# Designing a binder for an Rrf2 family transcriptional regulator

The target is an Rrf2 family transcriptional regulator from *Christensenella*, shown here as a sequence that may be one domain of it.

Target sequence: MKKFQTTLGYALRILYYLGKNGERLATGTEISLALGISYEYLSKVLAKLRENSMIQSEQGRDGGYRIVKGIEQISVYEVIKAIEGTLELYESPKSACKYDGEDEIVRYFNDVKKQMEVYLKEMSVKDLFSQKTYLQERADAAKSC

Starting binder sequence: SVHLSEYEFAIIMAVIYQIRGGERDPLTDRLIELIDEYEETGDEETLIQILEVLPEIMEELRQ

The two are predicted to dock like this:
Amino acid sequence: MKKFQTTLGYALRILYYLGKNGERLATGTEISLALGISYEYLSKVLAKLRENSMIQSEQGRDGGYRIVKGIEQISVYEVIKAIEGTLELYESPKSACKYDGEDEIVRYFNDVKKQMEVYLKEMSVKDLFSQKTYLQERADAAKSC
Amino acid sequence: SVHLSEYEFAIIMAVIYQIRGGERDPLTDRLIELIDEYEETGDEETLIQILEVLPEIMEELRQ
Repeated sequence: MKKFQTTLGYALRILYYLGKNGERLATGTEISLALGISYEYLSKVLAKLRENSMIQSEQGRDGGYRIVKGIEQISVYEVIKAIEGTLELYESPKSACKYDGEDEIVRYFNDVKKQMEVYLKEMSVKDLFSQKTYLQERADAAKSC
Repeated sequence: SVHLSEYEFAIIMAVIYQIRGGERDPLTDRLIELIDEYEETGDEETLIQILEVLPEIMEELRQ
């Protein structure tokens, strides 16, 4: 079973993990163990999330991290923007395409990207991690037969 | 660059599809294989194949 280990993937999982904790703070050690991520890499992802006001840190003996707002209020698009910067738009698909024969597929892909951006803006972090997704239900049904 | 932006979208979609439980779906494996191949070769034909898979994944996510 392959896992796609990216900064974005960890950021989404960190936010979901913290969102399930309610008001309870989680230490970096707790998060590292729960997600199976090295402390060094975790620190980088947490810094990006904090810089974008998605999490807060509190100092002291009982300190740690907590989410700023509920995971139902954070869109996946917001997380992507915080982690990857500017994925919102492309002004010049032409710089990537050398041949006229590719114009139709480039336009089609740009349309797909636009539709996906809308989809990601409407999907919350909570929606992303729903236990009963269509894909999961389909996979479980096939396995049960 | 712009090429990397399309590549980044492919990675994003693979992450989302995998989280949604699609990691048991052949489309996830195919997309990941194409991404790995593109990372190693930079072959434009491989990027085109990635672009052809993404609409299929998007349609699955909408169902």

Every structure here is computed, and so is every effect on binding, judged from how a structure prediction model rated the interface; nothing was measured.

## 1. R20→F / E60→P

We begin with two changes to the binder. R20, on helix 1, hydrogen-bonds to the target's Y119 and rests against its L128. E60, near the end of helix 3, forms a salt bridge with the target's R138. Phenylalanine replaces the first and proline the second.

This variant is predicted to bind worse, so the starting design remains the working design. The model doesn't settle on a pose we can trust, so there are no new contacts to read. Both replacements give up a charged side chain with a polar partner, which probably hurts, but we can't divide the loss between them.

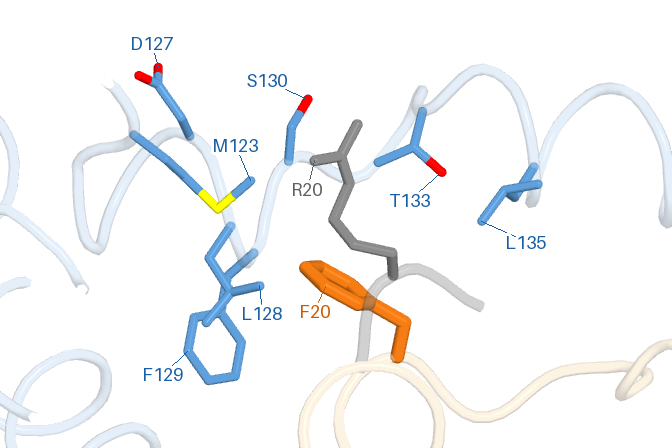
R20→F laid onto the earlier design's pose, with the old side chain in gray, the new one in orange and the target's M123, D127, L128, F129 and L135 among the residues in blue. Throughout, dashed lines are the polar contacts of just the one model drawn; the text goes by what most predictions agree on, which may be fewer bonds.

## 2. Y7→F / I11→Q / E60→L

Next come three changes. On helix 1, Y7 has no lasting contact with the target, while I11 sits against the target's F4. On helix 3, E60 still holds its salt bridge with R138. They become phenylalanine, glutamine and leucine.

The variant is predicted to bind better, and all three changes carry forward. Yet F7 and Q11 show no lasting contacts, and L60 only grazes the target's Y134, L135 and R138. The binder also shifts in its computed pose. These contacts don't explain the gain, and nothing here separates the three changes.

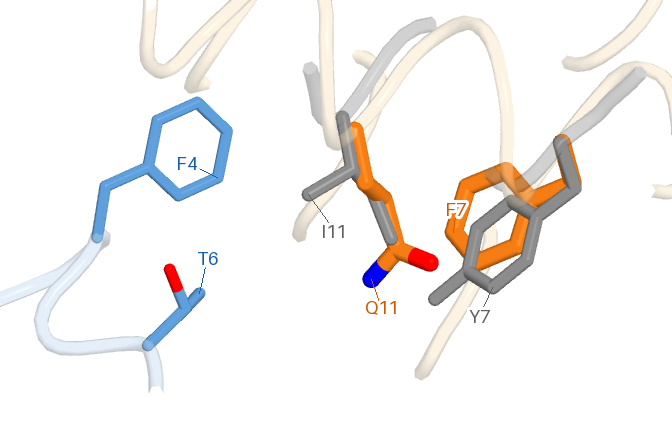
I11→Q and Y7→F on the binder, near the target's F4 and T6.

## 3. V2→I / S5→E / F9→M

Now to the binder's first residues. V2 lightly touches the target's T86 and E88, S5 has no lasting contact, and F9, on helix 1, lies against K113 and M116. The changes are V2→I, S5→E and F9→M.

Predicted binding is improved, and the working design takes on all three. I2 now packs against the target's Y77 and I80, and its backbone hydrogen-bonds to Y77. E5 makes slight contact with S92, and M9 keeps both of F9's neighbors. After a shift in pose, F7 reaches Y90 and E91, though L61 loses a backbone hydrogen bond to Y119. The new apolar contact at I2 is a likely contributor, since isoleucine is a little larger than valine.

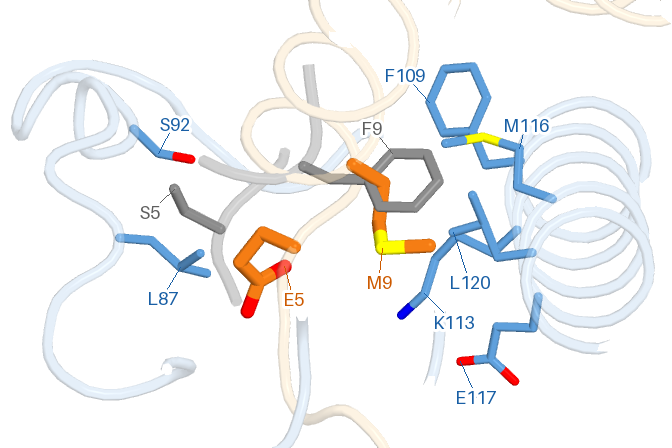
F9→M and S5→E on the binder, with the target's S92, F109, K113 and M116 among the residues drawn.

## 4. Q11→Y / M13→Y / I48→V

In the shifted pose, Q11 has found work. It lies against the target's M1, L89 and Y90, and its side chain hydrogen-bonds to the backbone of Y90. M13 packs against M116, and I48, on helix 3, against Y99. Two tyrosines and a valine go in.

The calculation strongly disfavors this variant, and the working design stands. No dependable pose emerges, so the new side chains can't be placed. Tyrosine is much bulkier than glutamine or methionine, and crowding on helix 1 is a reasonable suspicion. I48→V may also play a part.

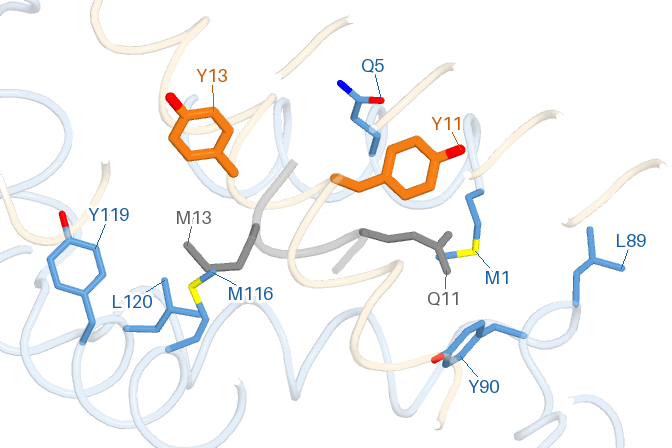
Q11→Y and M13→Y on the binder, with the target's M1, L89, Y90 and M116 among the residues drawn.

## 5. Q18→D / R24→K

Q18, on helix 1, touches the target's K3 and F4, and its side chain hydrogen-bonds to the backbone of F4. R24, in the loop that follows, packs against Q136. The changes are Q18→D and R24→K.

Predicted binding is essentially unchanged, and neither change is carried forward. D18 lets go of F4 and forms a salt bridge with the target's R13, as opposite charges can. K24 has no lasting contact. Perhaps the new salt bridge roughly pays for what is lost, leaving no net benefit.

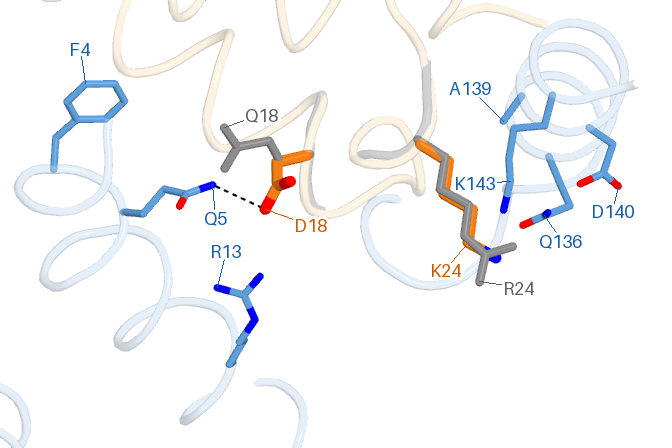
Q18→D and R24→K on the binder, with the target's F4, R13 and Q136 among the residues drawn.

## 6. I2→R / Q11→I / R20→M

Here are three positions we've already met. I2 packs against Y77 and I80 and hydrogen-bonds to Y77 through its backbone. Q11 holds the backbone of Y90. R20 touches M123, L128 and Q131, with side-chain hydrogen bonds to Q131 and to the backbone of D127. Arginine, isoleucine and methionine take their places.

The variant is predicted to bind worse, and the working design doesn't move. R2 merely brushes K98 and Y99, and I11 does little more at F4. M20 still covers the apolar residues and adds L135, but it can't replace arginine's hydrogen bonds. That lost polarity is one plausible cost among several, because the pose shifts as well.

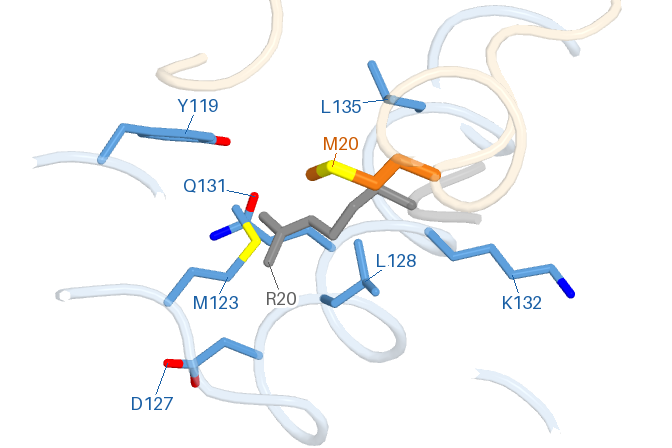
R20→M on the binder, with the target's M123, D127, L128, Q131 and L135 among the residues drawn.

## 7. I2→Y / I19→W

I2 changes again, this time to tyrosine. With it comes I19, on helix 1, which nestles among the target's F4, L12, L128 and F129 and becomes tryptophan.

Predicted binding is reduced, so both isoleucines stay. Y2 loses its hold on Y77 and I80. W19 ends up against G9 and R13 instead of its former apolar neighbors. Tryptophan is far larger than isoleucine, and it may simply be too big for that site. The loss at I2 could matter just as much.

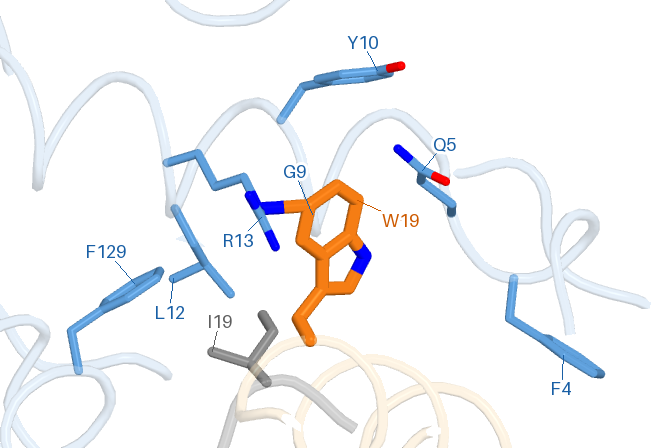
I19→W on the binder, with the target's F4, G9, L12, R13 and F129 among the residues drawn.

## 8. Q18→D / E52→D / M58→I

Q18→D returns, now with two changes on helix 3. E52 lightly touches the target's Y108, and M58 packs against Q115 and M116. They become aspartate and isoleucine.

This combination is predicted to be deleterious, and the working design keeps its original residues. D18 again pairs with R13, D52 still only grazes Y108, and I58 trades Q115 for Y119 while keeping M116. R20 even gains a hydrogen bond to Y119. The contacts don't account for the loss, and no single change can be blamed.

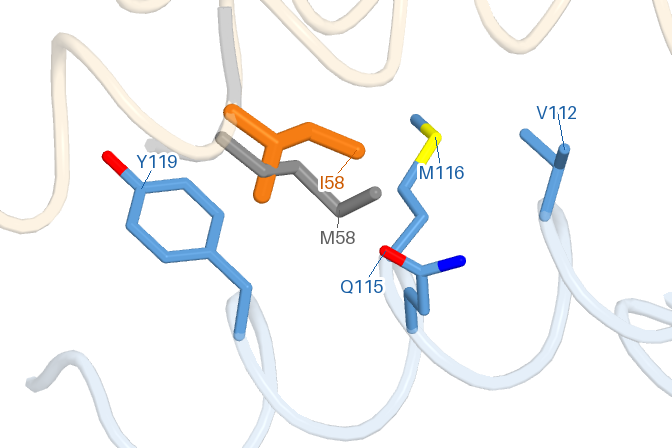
M58→I on the binder, beside the target's V112, Q115, M116 and Y119.

## 9. Q11→E / M13→I / I19→A

All three changes fall on helix 1. Q11 binds the backbone of Y90, M13 rests on M116, and I19 fills its site among F4, L12, L128 and F129. In go glutamate, isoleucine and alanine.

The variant is predicted to bind far worse, and nothing is kept. Again the model offers no reliable pose. Alanine is much smaller than isoleucine and would probably leave the apolar site around I19 poorly filled. Q11→E also brings in a negative charge, so the damage can't be pinned on one position.

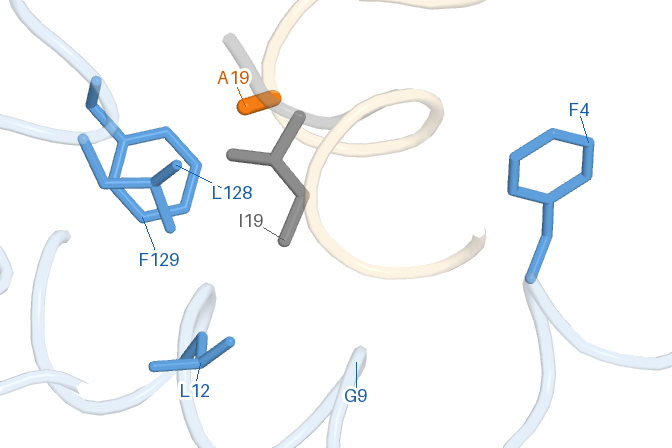
I19→A on the binder, beside the target's F4, G9, L12, L128 and F129.

## 10. M13→I / E52→D / P55→V

Two familiar changes meet a new one. M13 packs against M116, E52 grazes Y108, and P55, on helix 3, lightly touches Y108 and V112. They become isoleucine, aspartate and valine.

This time the calculation favors the variant, and all three changes join the working design. I13 keeps M116, D52 now hydrogen-bonds to Y108, and V55 packs against V112. The pose shifts too: E44 and L47 reach the target's I105, while F7 loses Y90 and E91. The polar contact at Y108 and the apolar one at V112 probably both help, but their shares are unknown.

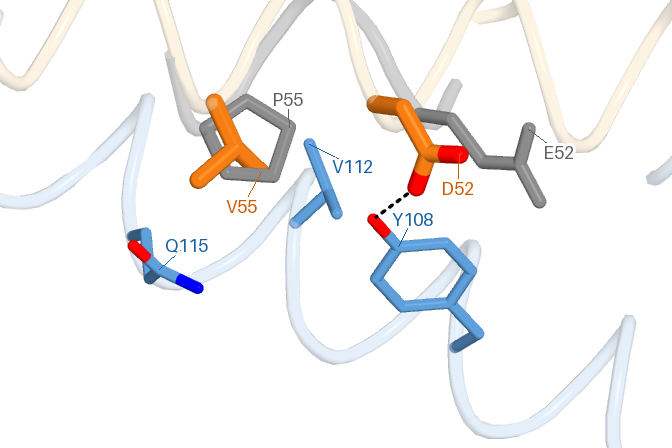
P55→V and E52→D on the binder, beside the target's Y108, V112 and Q115.

## 11. E6→M / L27→Y / Y38→R

E6, at the start of helix 1, packs against the target's F109. On helix 2, L27 grazes R138 and Y38 has no lasting contact. The changes are methionine, tyrosine and arginine.

The variant is predicted to destabilize the complex, and the working design is unchanged. M6 still packs against F109, Y27 touches nothing lasting, and R38 makes only slight contact with Y99. As the pose shifts, I2 and E5 gain F109 while M9 loses V112. These exchanges don't clearly explain the result.

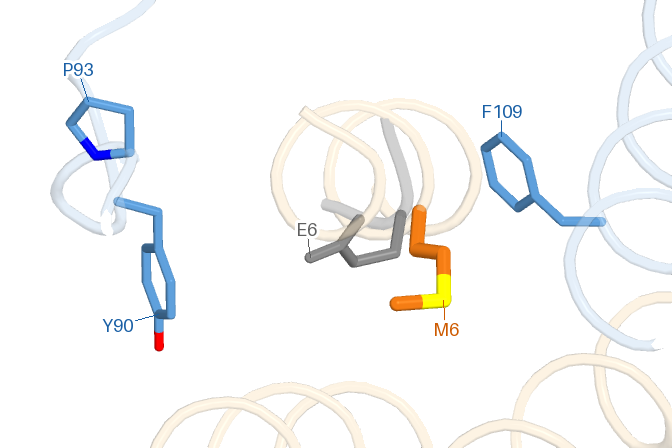
E6→M on the binder, beside the target's Y90, P93 and F109.

## 12. M58→K / R62→K

Near the end of helix 3, M58 packs against Q115 and M116, and R62 against Y119. Lysine replaces both.

Predicted binding is worse, and M58 and R62 remain. K58 still covers Q115 and M116 and adds a hydrogen bond to Q115, while K62 loses Y119. Elsewhere M9 drops F109, V112 and K113. A charged lysine against M116 is probably a poor trade for an apolar methionine, and the lost contact at Y119 may add to the cost.

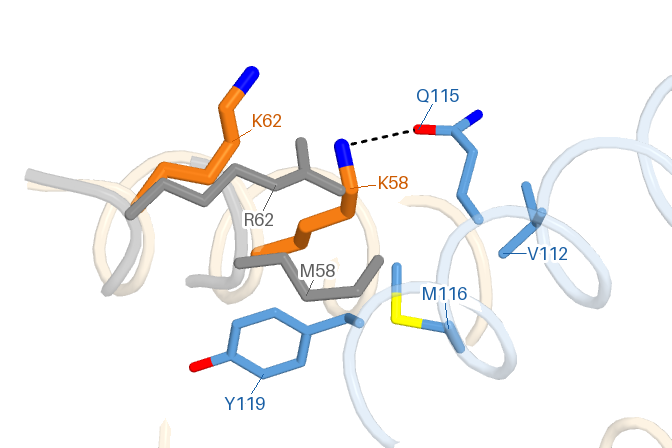
M58→K and R62→K on the binder, beside the target's V112, Q115, M116 and Y119.

## 13. E5→V / I16→K / D52→S

E5 lightly touches E91, S92, P93 and F109. I16, on helix 1, packs against M123 and L128. D52 hydrogen-bonds to Y108. The changes are valine, lysine and serine.

The variant is predicted to bind far worse, and none of them is kept. V5 moves to E84, and S52 only grazes Y108. K16 still lies against M123 and L128, and its side chain hydrogen-bonds to the backbone of D127. Even so, a charge among apolar neighbors is likely to be costly. The weakened contact at Y108 may be costly too.

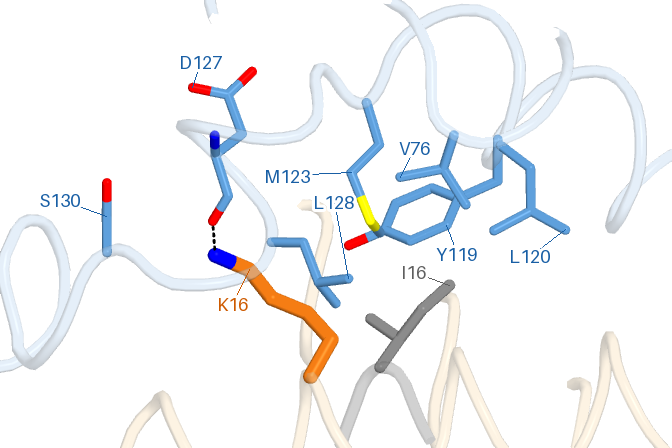
I16→K on the binder, with the target's L120, M123, D127 and L128 among the residues drawn.

## 14. A14→K / G22→I

A14, on helix 1, packs against the target's F4. G22, in the loop after that helix, grazes L135. Lysine and isoleucine go in.

This variant is predicted to bind better, and both changes carry forward. K14 now lies along Q5, while I22 has no lasting contact. The whole pose shifts: L4 gains M116, Q11 gains Q5 and E39 gains Y90, but M9 gives up V112 and K113. The contacts at the changed positions don't explain the improvement, which may come from the rearrangement.

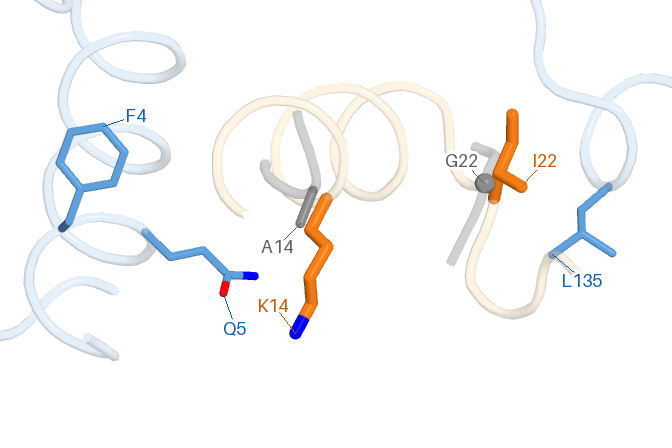
A14→K and G22→I on the binder, beside the target's F4, Q5 and L135.

## 15. R20→H / D52→V

R20 now hydrogen-bonds through its side chain to Q131 and to the backbone of D127 and L128. D52 hydrogen-bonds to Y108. Histidine and valine replace them.

The calculation strongly disfavors the pair, and the working design holds. H20 keeps a hydrogen bond to the backbone of L128 but loses those to D127 and Q131. V52 has no lasting contact, and I2 loses its contacts with Y77, I80 and E84 as the pose shifts. Losing polar partners at both positions is a plausible cause.

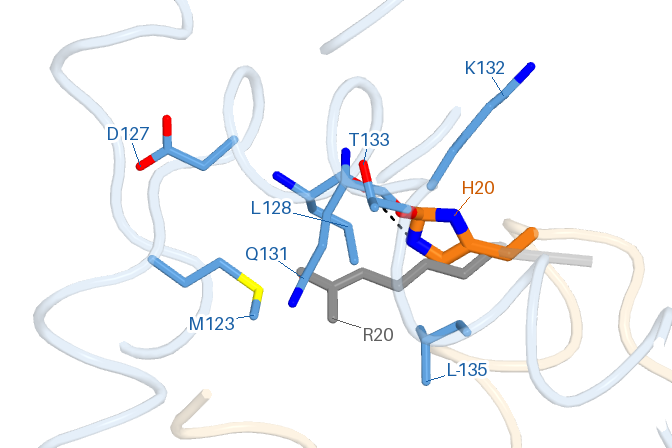
R20→H on the binder, with the target's D127, L128, Q131, K132 and L135 among the residues drawn.

## 16. E8→Q / M58→I

E8, on helix 1, lightly touches F4, L89 and Y90. M58 packs against Q115 and M116. The changes are glutamine and, once more, isoleucine.

Predicted binding is improved, and both changes enter the working design. Q8's side chain hydrogen-bonds to the backbone of Y90, and I58 keeps both of M58's neighbors. E5 gains E91 and a side-chain hydrogen bond to the backbone of S92, though R20 loses Q131. The new hydrogen bond at Q8 probably contributes, while I58 at least costs no contact here.

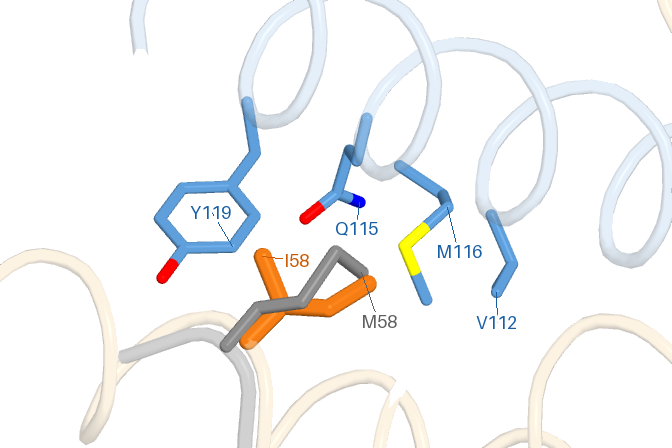
M58→I on the binder, beside the target's V112, Q115, M116 and Y119.

## 17. I16→L / R62→D

I16 packs against M123 and L128. R62 now packs against Y119 and forms a salt bridge with the target's E122. Leucine replaces the first and aspartate the second.

The variant is predicted to bind far worse, and the working design keeps I16 and R62. The model gives no pose worth reading. R62→D swaps a positive charge for a negative one near E122, where repulsion is likely. Leucine is as apolar as isoleucine, so polarity can't be the objection at I16; whether its shape matters remains open.

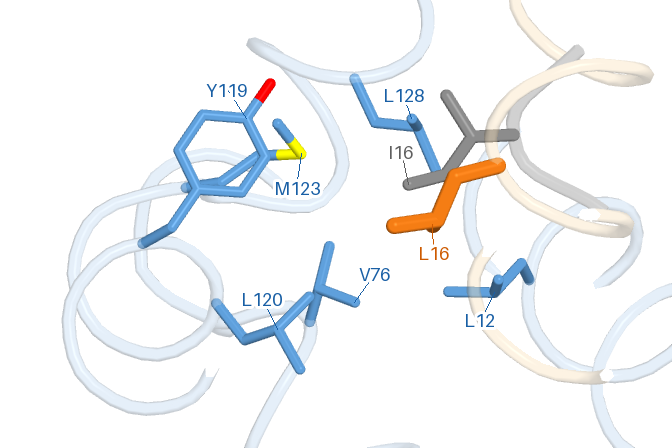
I16→L on the binder, with the target's L12, L120, M123 and L128 among the residues drawn.

## 18. L4→V / Q11→K

L4, just before helix 1, packs against K113, M116 and E117. Q11 touches F4, and its side chain hydrogen-bonds to the backbone of M1. Valine and lysine go in.

The variant is predicted to bind worse, and neither change is kept. K11 gains a salt bridge with E84 and a contact with T6, but V4 has no lasting contact, and I2 loses Y77 and I80 as the pose shifts. Valine is smaller than leucine and may fall short of L4's neighbors. The salt bridge evidently doesn't make up the difference.

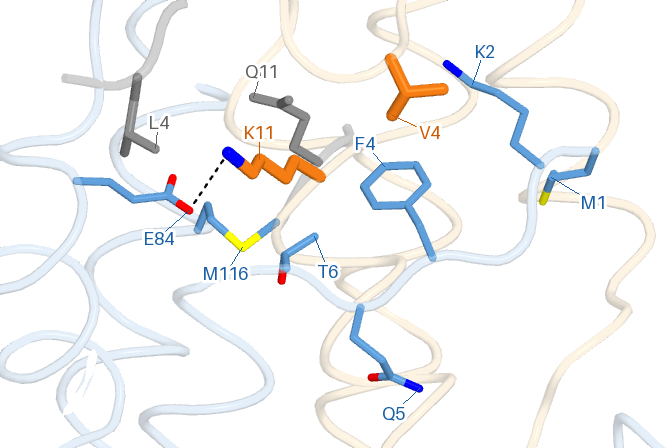
Q11→K and L4→V on the binder, with the target's M1, F4, T6, E84 and M116 among the residues drawn.

## The final design

The best design is the working design as it stood after E8→Q / M58→I. It is predicted to bind far better than the starting design, with a confidently modelled interface.

Final binder sequence: SIHLEEFQMAQIIKVIYQIRGIERDPLTDRLIELIDEYEETGDEETLIQILDVLVEIIELLRQ

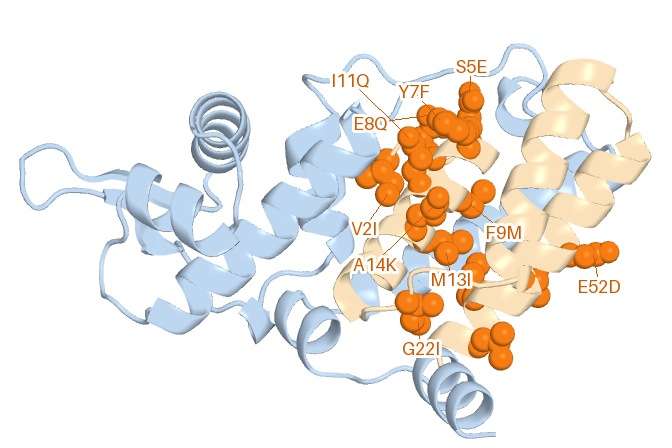
The whole final complex, with the target in pale blue, the binder in pale orange and the side chains that differ from the start as orange spheres.

## What this target wants from a binder

The predictions favor an apolar stripe along helix 1. I12, I16 and I19 face the target's F4, I80, L12, M123, L128 and F129. Isoleucine is the safe choice at 16 and 19: lysine or leucine at 16, and alanine or tryptophan at 19, appear only in losing variants. Each had company, so the evidence is suggestive.

Ahead of that helix, I2 and L4 add apolar contacts around Y77, I80 and M116. Arginine or tyrosine at 2, and valine at 4, came with losses.

Polar side chains matter around this stripe. The predictions favor glutamine at 8 and 11, where it can hydrogen-bond to the target's backbone. At 11, tyrosine, isoleucine, glutamate and lysine all sit in losing variants. R20 reaches the backbone near L128, and phenylalanine, methionine and histidine all fared worse in its place, always alongside other changes.

On helix 3, D52 suits Y108, while serine and valine there accompanied large losses. L51 and V55 supply apolar contact nearby. Position 58 favors an apolar residue against M116, though isoleucine appears in both a losing and a winning variant. R62 suits Y119 and E122; lysine loses the contact, and aspartate brings the wrong charge.

So the predictions favor matching apolar side chains to the apolar patches by size as well as by character, and keeping hydrogen-bonding side chains at the rim. They warn against charge among apolar neighbors, negative charge beside E122, and trading away a working contact for a new salt bridge. Most changes were tried in company, so these are leanings to test, not rules.